Designing a nanobody against an AbrB/MazE/SpoVT family protein

The target is an AbrB/MazE/SpoVT family DNA-binding domain-containing protein from a Candidatus Bathyarchaeota archaeon.

Target sequence: MVNTMDGMTMTINVAKSFLGKNVNLHLKDGSVIVNVRVDKIQKDPSKREIFLKCIPYGQDSFISLPLKRVSWAKMLDINLIQVLDRKSN

Starting nanobody, numbered sequentially rather than by an antibody scheme: QLQLVESGGGLVQPGGSLRLSCEASGFTSRFLVDGWYRQAPGKQRELVAFIDYRGNTEYADSVKGRFTISRDNAKNTVYLQMNSLRPEDTAIYYCAKQPNFIIGPNGDNYDYWGKGTPVTVSS

Every structure and outcome here is a computed prediction, untested by experiment.

After Arg54 to Leu and Asn56 to Tyr, is the binder predicted to bind more or less avidly? Less avidly, by prediction. These CDR2 residues originally rest against the target's Tyr57 and Leu76, respectively. The variant has no reliable placement on the target, and neither mutation can be singled out. The starting design remains the current lead.

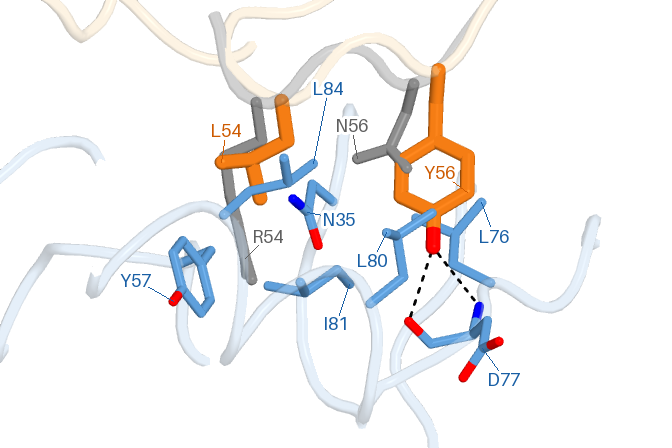
Arg54 to Leu and Asn56 to Tyr, with old side chains gray, new ones orange, and target residues including Tyr57 and Leu76 blue. Dashes in these pictures mark polar contacts in a single prediction; the text counts only contacts that most of the models share.

Is the binder worse than the current lead after Val33 to Met, Tyr59 to Arg and Pro105 to Leu? Yes, it is predicted to bind far worse. Val33 in CDR1 meets target Val34, Pro105 in CDR3 meets target Gly30, and Tyr59 has no consistent partner. Longer side chains may crowd the two contact sites, but no dependable complex emerges to show it.

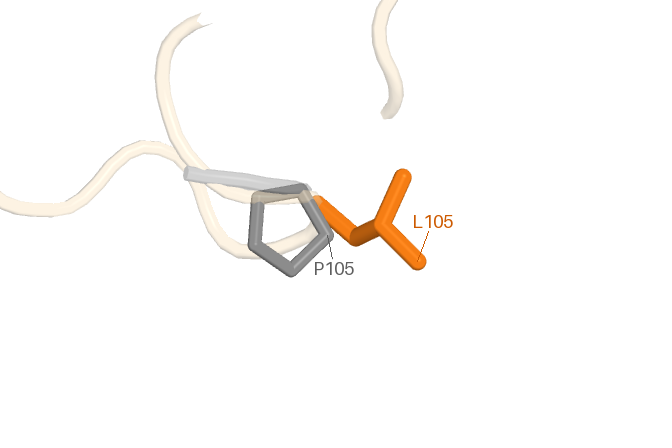
Pro105 to Leu, with the old binder overlaid on the new pose and no target residue close enough to draw.

With Phe50 to Val, Tyr59 to Asn and Phe101 to Trp, would you call the modelled binder stronger or weaker? Much weaker, the prediction says, and its position becomes uncertain. In the current lead, Phe50 covers target Val32 and Val34, while Phe101 nestles among target Ile33, Pro56 and Ile63. Shrinking one side chain and enlarging the other could spoil either hydrophobic fit.

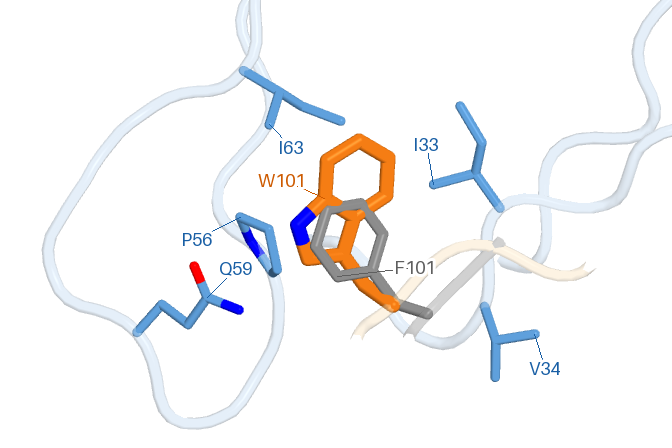
Phe101 to Trp, near target Ile33, Pro56 and Ile63.

Does Val33 to Ile make the binder less effective? No, it is predicted to be about equally effective. Isoleucine keeps valine's branched, nonpolar character and its contact with target Val34. Binder Tyr53 gains a hydrogen bond to the backbone of target Tyr57 without evident benefit, and the mutation is not kept.

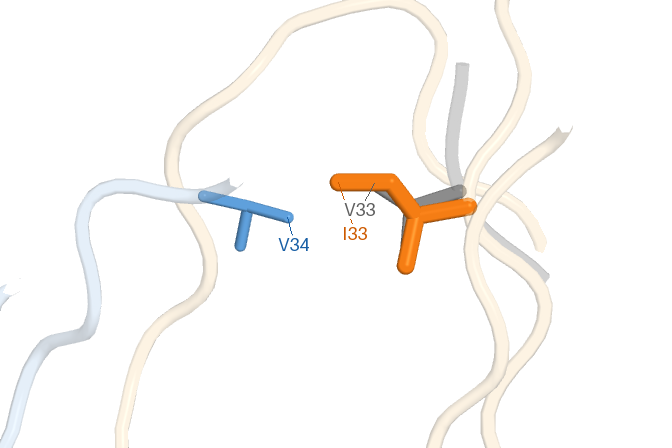
Val33 to Ile, beside target Val34.

After Arg54 to Ile and Glu58 to Val, is the binder expected to hold on more or less avidly? Far less avidly, as modelled, with no clear binding arrangement. Besides Arg54's contact with target Tyr57, this puts at risk Glu58's hydrogen bonds to target Asn24 and His26 and its contact with Lys74. Valine's side chain cannot form such bonds, a plausible part of the loss.

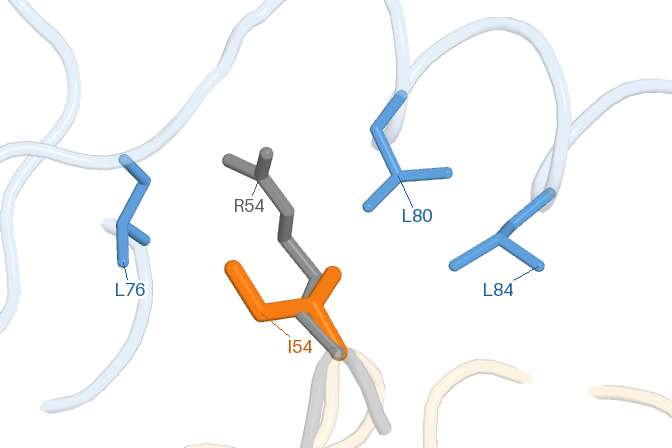
Arg54 to Ile, with the old binder overlaid on the new pose, near target Leu76, Leu80 and Leu84.

Is the binder worse after Phe50 to Leu alone? Yes, predicted binding is far worse, and the complex can no longer be placed with confidence. Leucine is still hydrophobic, so the target strand carrying Val32 and Val34 probably needs the size or flat face of the aromatic ring.

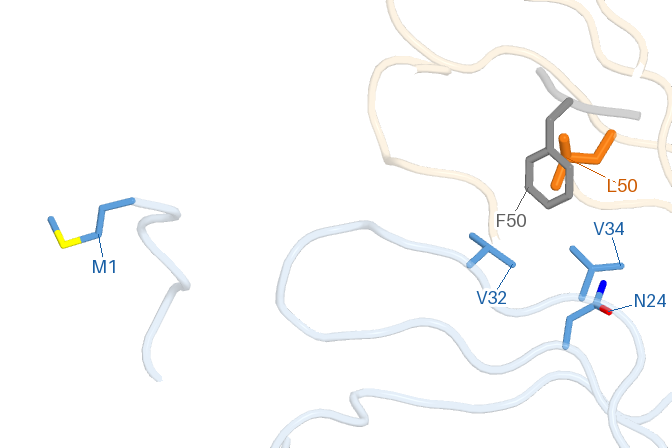
Phe50 to Leu, near target Asn24, Val32 and Val34.

Would you predict a stronger or weaker binder from Pro99 to Arg? Much stronger, as computed, and this variant becomes the current lead. Neither residue at this CDR3 position holds a steady contact with the target. Further along the loop, however, Phe101 now reaches target Val36 and Pro105 reaches target Ser31. Removing proline's backbone constraint may let the loop settle more closely.

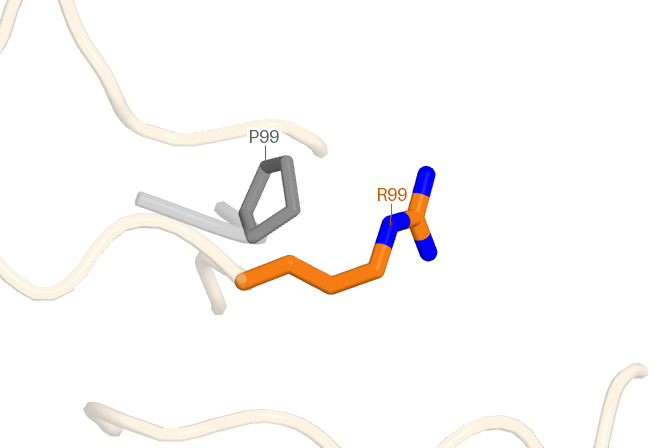
Pro99 to Arg, with no target residue close enough to draw.

Do Arg54 to Lys and Glu58 to Tyr render the binder less effective? Yes, far less in the prediction, which finds no convincing placement. Arg54 lies against target Tyr57 and Ile81, and lysine preserves its charge. Tyrosine, by contrast, puts a bulky ring where a carboxylate bonds to target Asn24 and His26. That looks the harsher change, though the two are not separated.

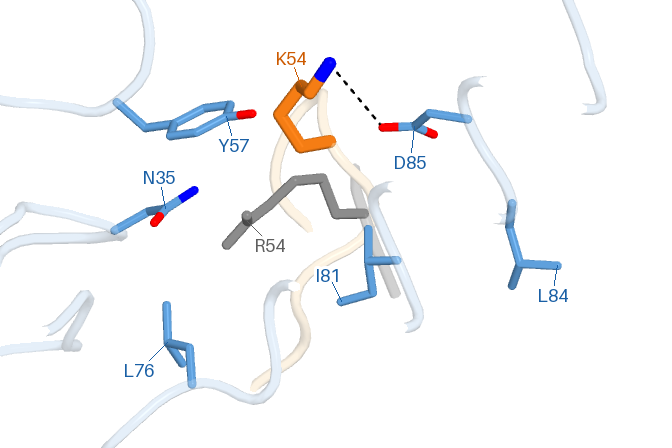
Arg54 to Lys, near target Tyr57, Leu76 and Ile81.

Following Phe50 to Ser, Asp52 to Gly and Ile102 to Arg, is the binder expected to bind more or less avidly? Far less avidly, it is predicted, with no settled orientation. Phe50 and Asp52 both press on target Val34, while Ile102 only grazes target Val32 and Ile33. Serine and glycine would probably leave Val34 poorly covered.

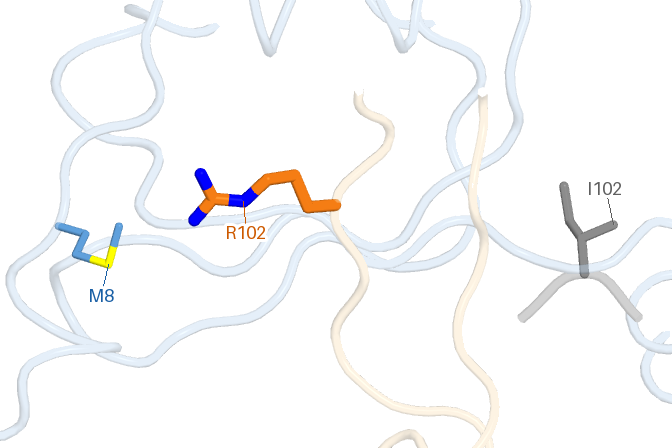
Ile102 to Arg, with the old binder overlaid on the new pose, near target Met8.

Is the binder worse than the current lead with Asn56 to Asp, Phe101 to His and Pro105 to Ser? Yes, computed binding is far worse. Asp56 trades contact with target Leu76 for a salt bridge to Lys74. His101 keeps the backbone hydrogen bond to target Val34 but loses Val36 and Ile63, and Ser105 loses target Ser31. The new charge pair apparently cannot make up for the thinner packing.

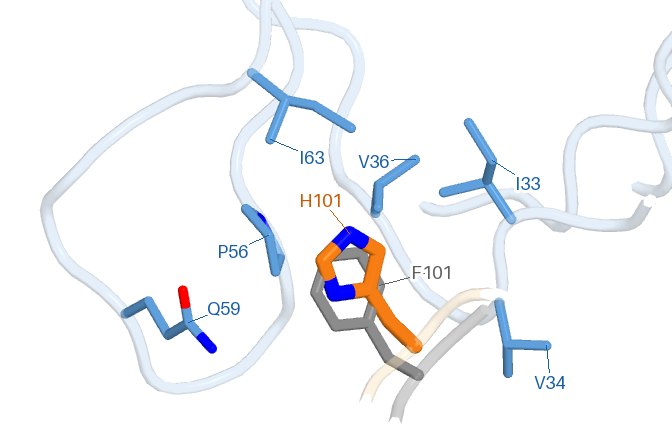
Phe101 to His, near target Ile33, Val36, Pro56 and Ile63.

Given Tyr53 to Ile, Phe101 to Val and Pro105 to Leu, would you expect a stronger or weaker binder? Weaker, as modelled. Ile53 still meets target Tyr57, but Leu105 only brushes target Met1 and Gly30. Val101 retains the backbone bond to target Val34 while losing the ring's hydrophobic contacts, which suggests it is too short to fill that site.

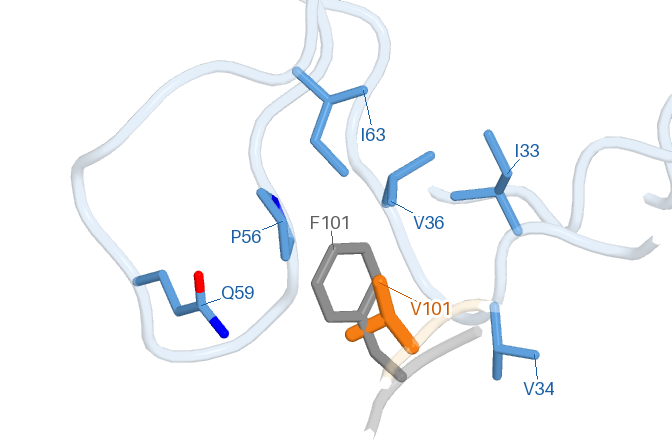
Phe101 to Val, near target Ile33, Val34, Val36, Pro56 and Ile63.

Do Tyr53 to Thr and Arg54 to Ala leave the binder less effective? No, it is predicted to be more effective, and both mutations enter the current lead. Both old side chains lean on target Tyr57. Now Thr53 merely skims it, and Ala54 keeps only the contact with target Ile81. Lost contacts do not explain a gain, though smaller residues may seat CDR2 more easily.

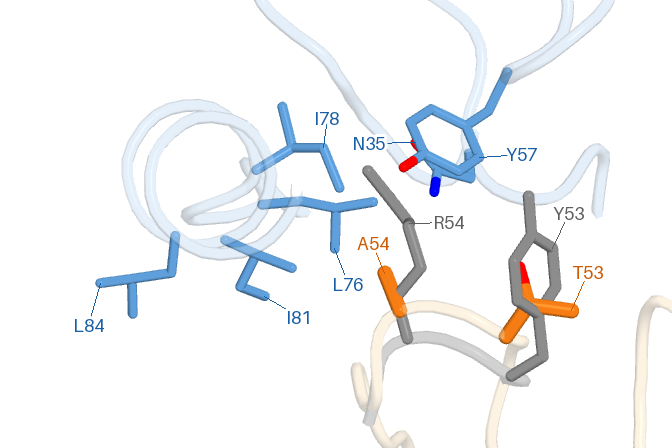
Tyr53 to Thr and Arg54 to Ala, near target Asn35, Tyr57 and Ile81.

After Leu32 to Ile, Val33 to Ile and Gly104 to Ser, is predicted binding more or less avid? Apparently neither; it looks unchanged, and the current lead stays. Binder Ile32 gives up a faint contact with target Gln59, binder Ile33 still meets target Val34, and Ser104 grazes target Ser31 as glycine does. These modest changes seem tolerated, even though Glu58 no longer packs against target His26.

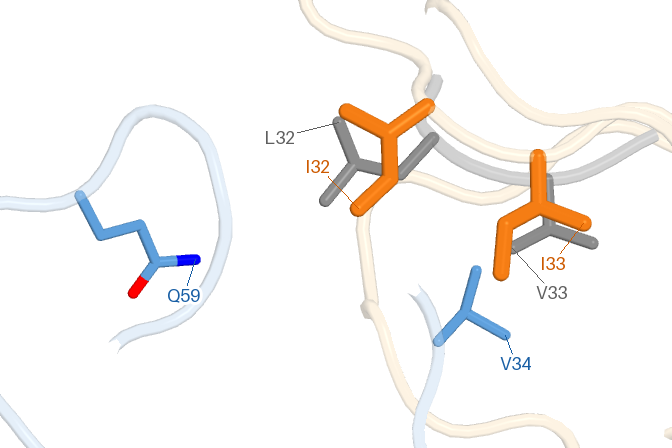
Val33 to Ile and Leu32 to Ile, near target Val34 and Gln59.

Is the binder worse after Phe50 to Ser, Phe101 to Tyr and Ile102 to Val? Yes, it is expected to bind far worse. Ser50 lets go of target Val34, Tyr101 loses target Ile33 and Val36, and Val102 hardly reaches Ile33. All three loosen contact with the same hydrophobic stretch, so they may share the blame.

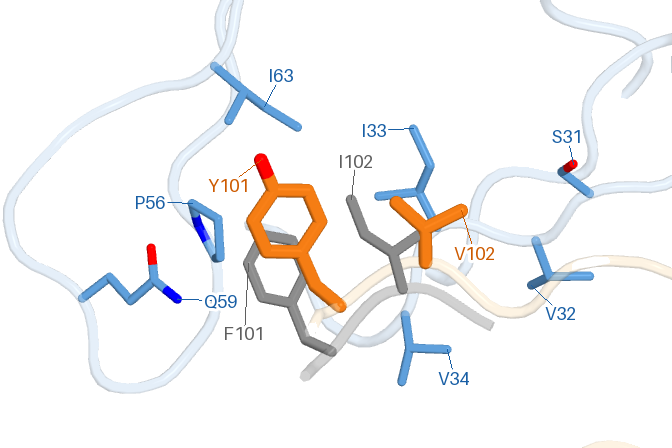
Phe101 to Tyr and Ile102 to Val, near target Ile33, Val34, Pro56 and Ile63.

With Ala54 to Arg, Glu58 to Asp and Pro105 to Lys, would you call the modelled binder stronger or weaker? Much weaker, by prediction. The restored Arg54 hydrogen-bonds to target Tyr57. The shorter Asp58 still bonds to target Asn24 and His26 but no longer packs against them or Lys74. In CDR3, Lys105 loses target Ser31 and Phe101 loses target Val36. Hydrogen bonds alone seem insufficient here.

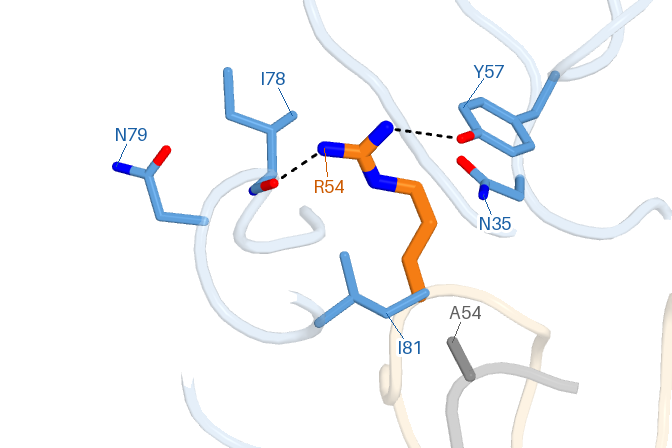
Ala54 to Arg, near target Tyr57, Ile78 and Ile81.

Do Asn56 to Pro, Phe101 to Leu and Ile103 to Glu render the binder less effective? Yes, far less as computed, with no trustworthy bound structure. In the current lead, Asn56 touches target Leu76 and Ile81, Phe101 fills its hydrophobic site, and Ile103 rests on target Val34. A constrained backbone, a missing ring or a charge against a nonpolar surface could each contribute.

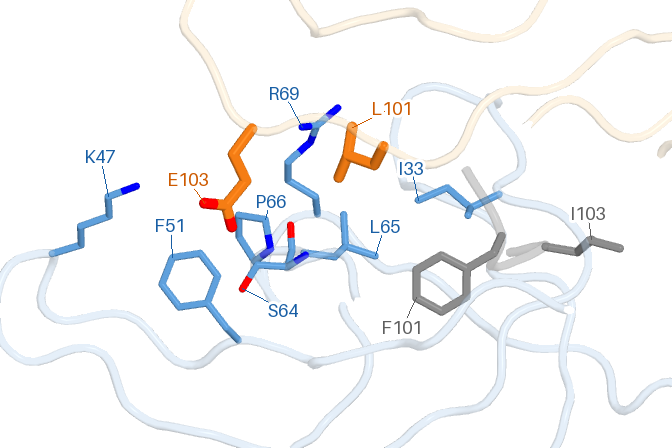
Phe101 to Leu and Ile103 to Glu, with the old binder overlaid on the new pose, near target Ile33, Phe51 and Leu65.

After Gln98 to Val, is the binder predicted to bind more or less avidly? Less avidly, as modelled. Neither residue has a lasting partner on the target. Yet Phe101, Ile102 and Pro105 lose contact with target Val36, Ile33 and Ser31, respectively. The mutation may shift CDR3 in a way that new contacts from Phe50 and Ala54 cannot offset.

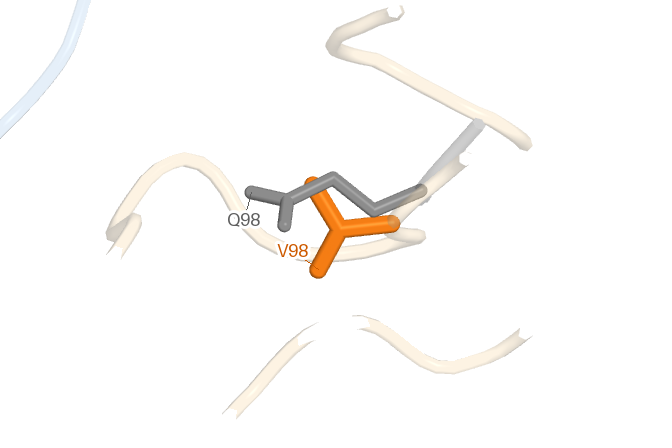
Gln98 to Val, with no target residue close enough to draw.

Is the binder worse than the current lead after Arg30 to Gly, Thr53 to Ser and Gly104 to Thr? No, it is predicted to bind better, and all three mutations are kept. Position 30 still has no regular partner, while positions 53 and 104 still only skim target Tyr57 and Ser31. Ala54 gains contact with target Tyr57, and Ile102 loses target Ile33. These small shifts do not clearly explain the gain.

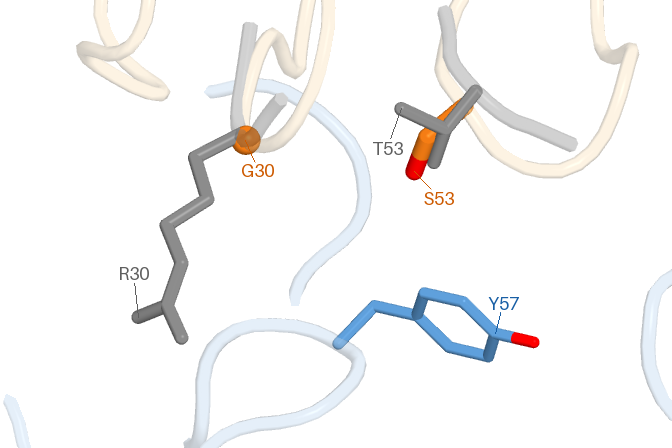
Thr53 to Ser and Arg30 to Gly, shown with target Tyr57.

Would you expect a stronger or weaker binder from Val33 to Leu and Ile103 to Thr? Much weaker, by prediction. Leu33 still meets target Val34. Thr103 keeps the backbone hydrogen bond to target Val32, but its packing moves from Val34 to Val32, and Pro105 loses target Ser31. The smaller, more polar threonine may cover this strand poorly, though leucine's shape could also matter.

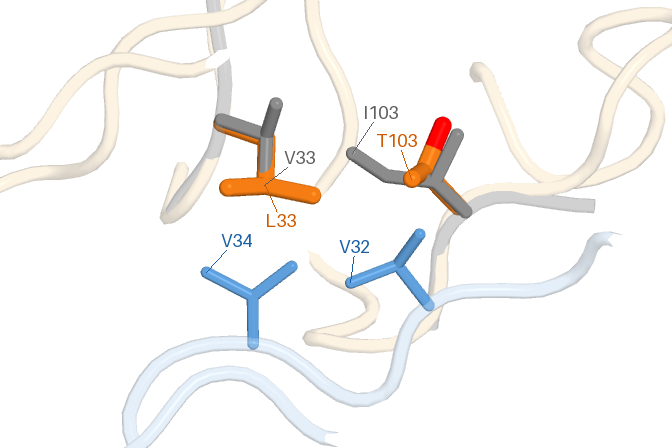
Ile103 to Thr and Val33 to Leu, near target Val32 and Val34.

The best design overall differs from the start by Arg30 to Gly, Tyr53 to Ser, Arg54 to Ala, Pro99 to Arg and Gly104 to Thr. It is predicted to bind far better than the starting nanobody, with a confidently modelled interface.

Final sequence: QLQLVESGGGLVQPGGSLRLSCEASGFTSGFLVDGWYRQAPGKQRELVAFIDSAGNTEYADSVKGRFTISRDNAKNTVYLQMNSLRPEDTAIYYCAKQRNFIITPNGDNYDYWGKGTPVTVSS

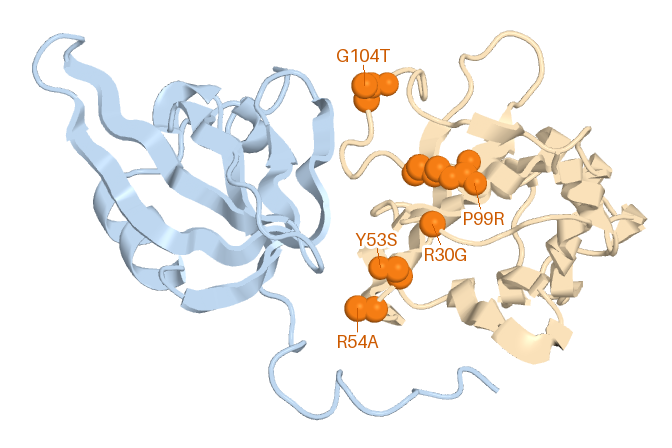
The final complex, with the target pale blue, the binder pale orange, and side chains that differ from the start as orange spheres.

The predictions favor a binder that pairs with the target strand at Val32 and Val34, through backbone hydrogen bonds from Ile103 and Phe101, and covers it with nonpolar side chains. They favor phenylalanine at 101, among target Ile33, Val36, Pro56 and Ile63, and a cluster over target Val34 made of Phe50, Ile103 and valine or isoleucine at 33. Around this core, the best design keeps hydrogen bonds from Glu58 to target Asn24 and His26, Asp52 to target Asn35 and Thr57 to target Lys74, with Asn56 against target Leu76 and Pro105 against target Gly30 and Ser31.

The predicted gains come from outside that core: arginine in place of proline at 99, and variants with small residues at 53 and 54. The predictions argue directly against leucine at 50 and valine at 98. They also discourage replacing Asn56, Glu58, Phe101, Ile103 or Pro105, although those positions change only alongside other mutations.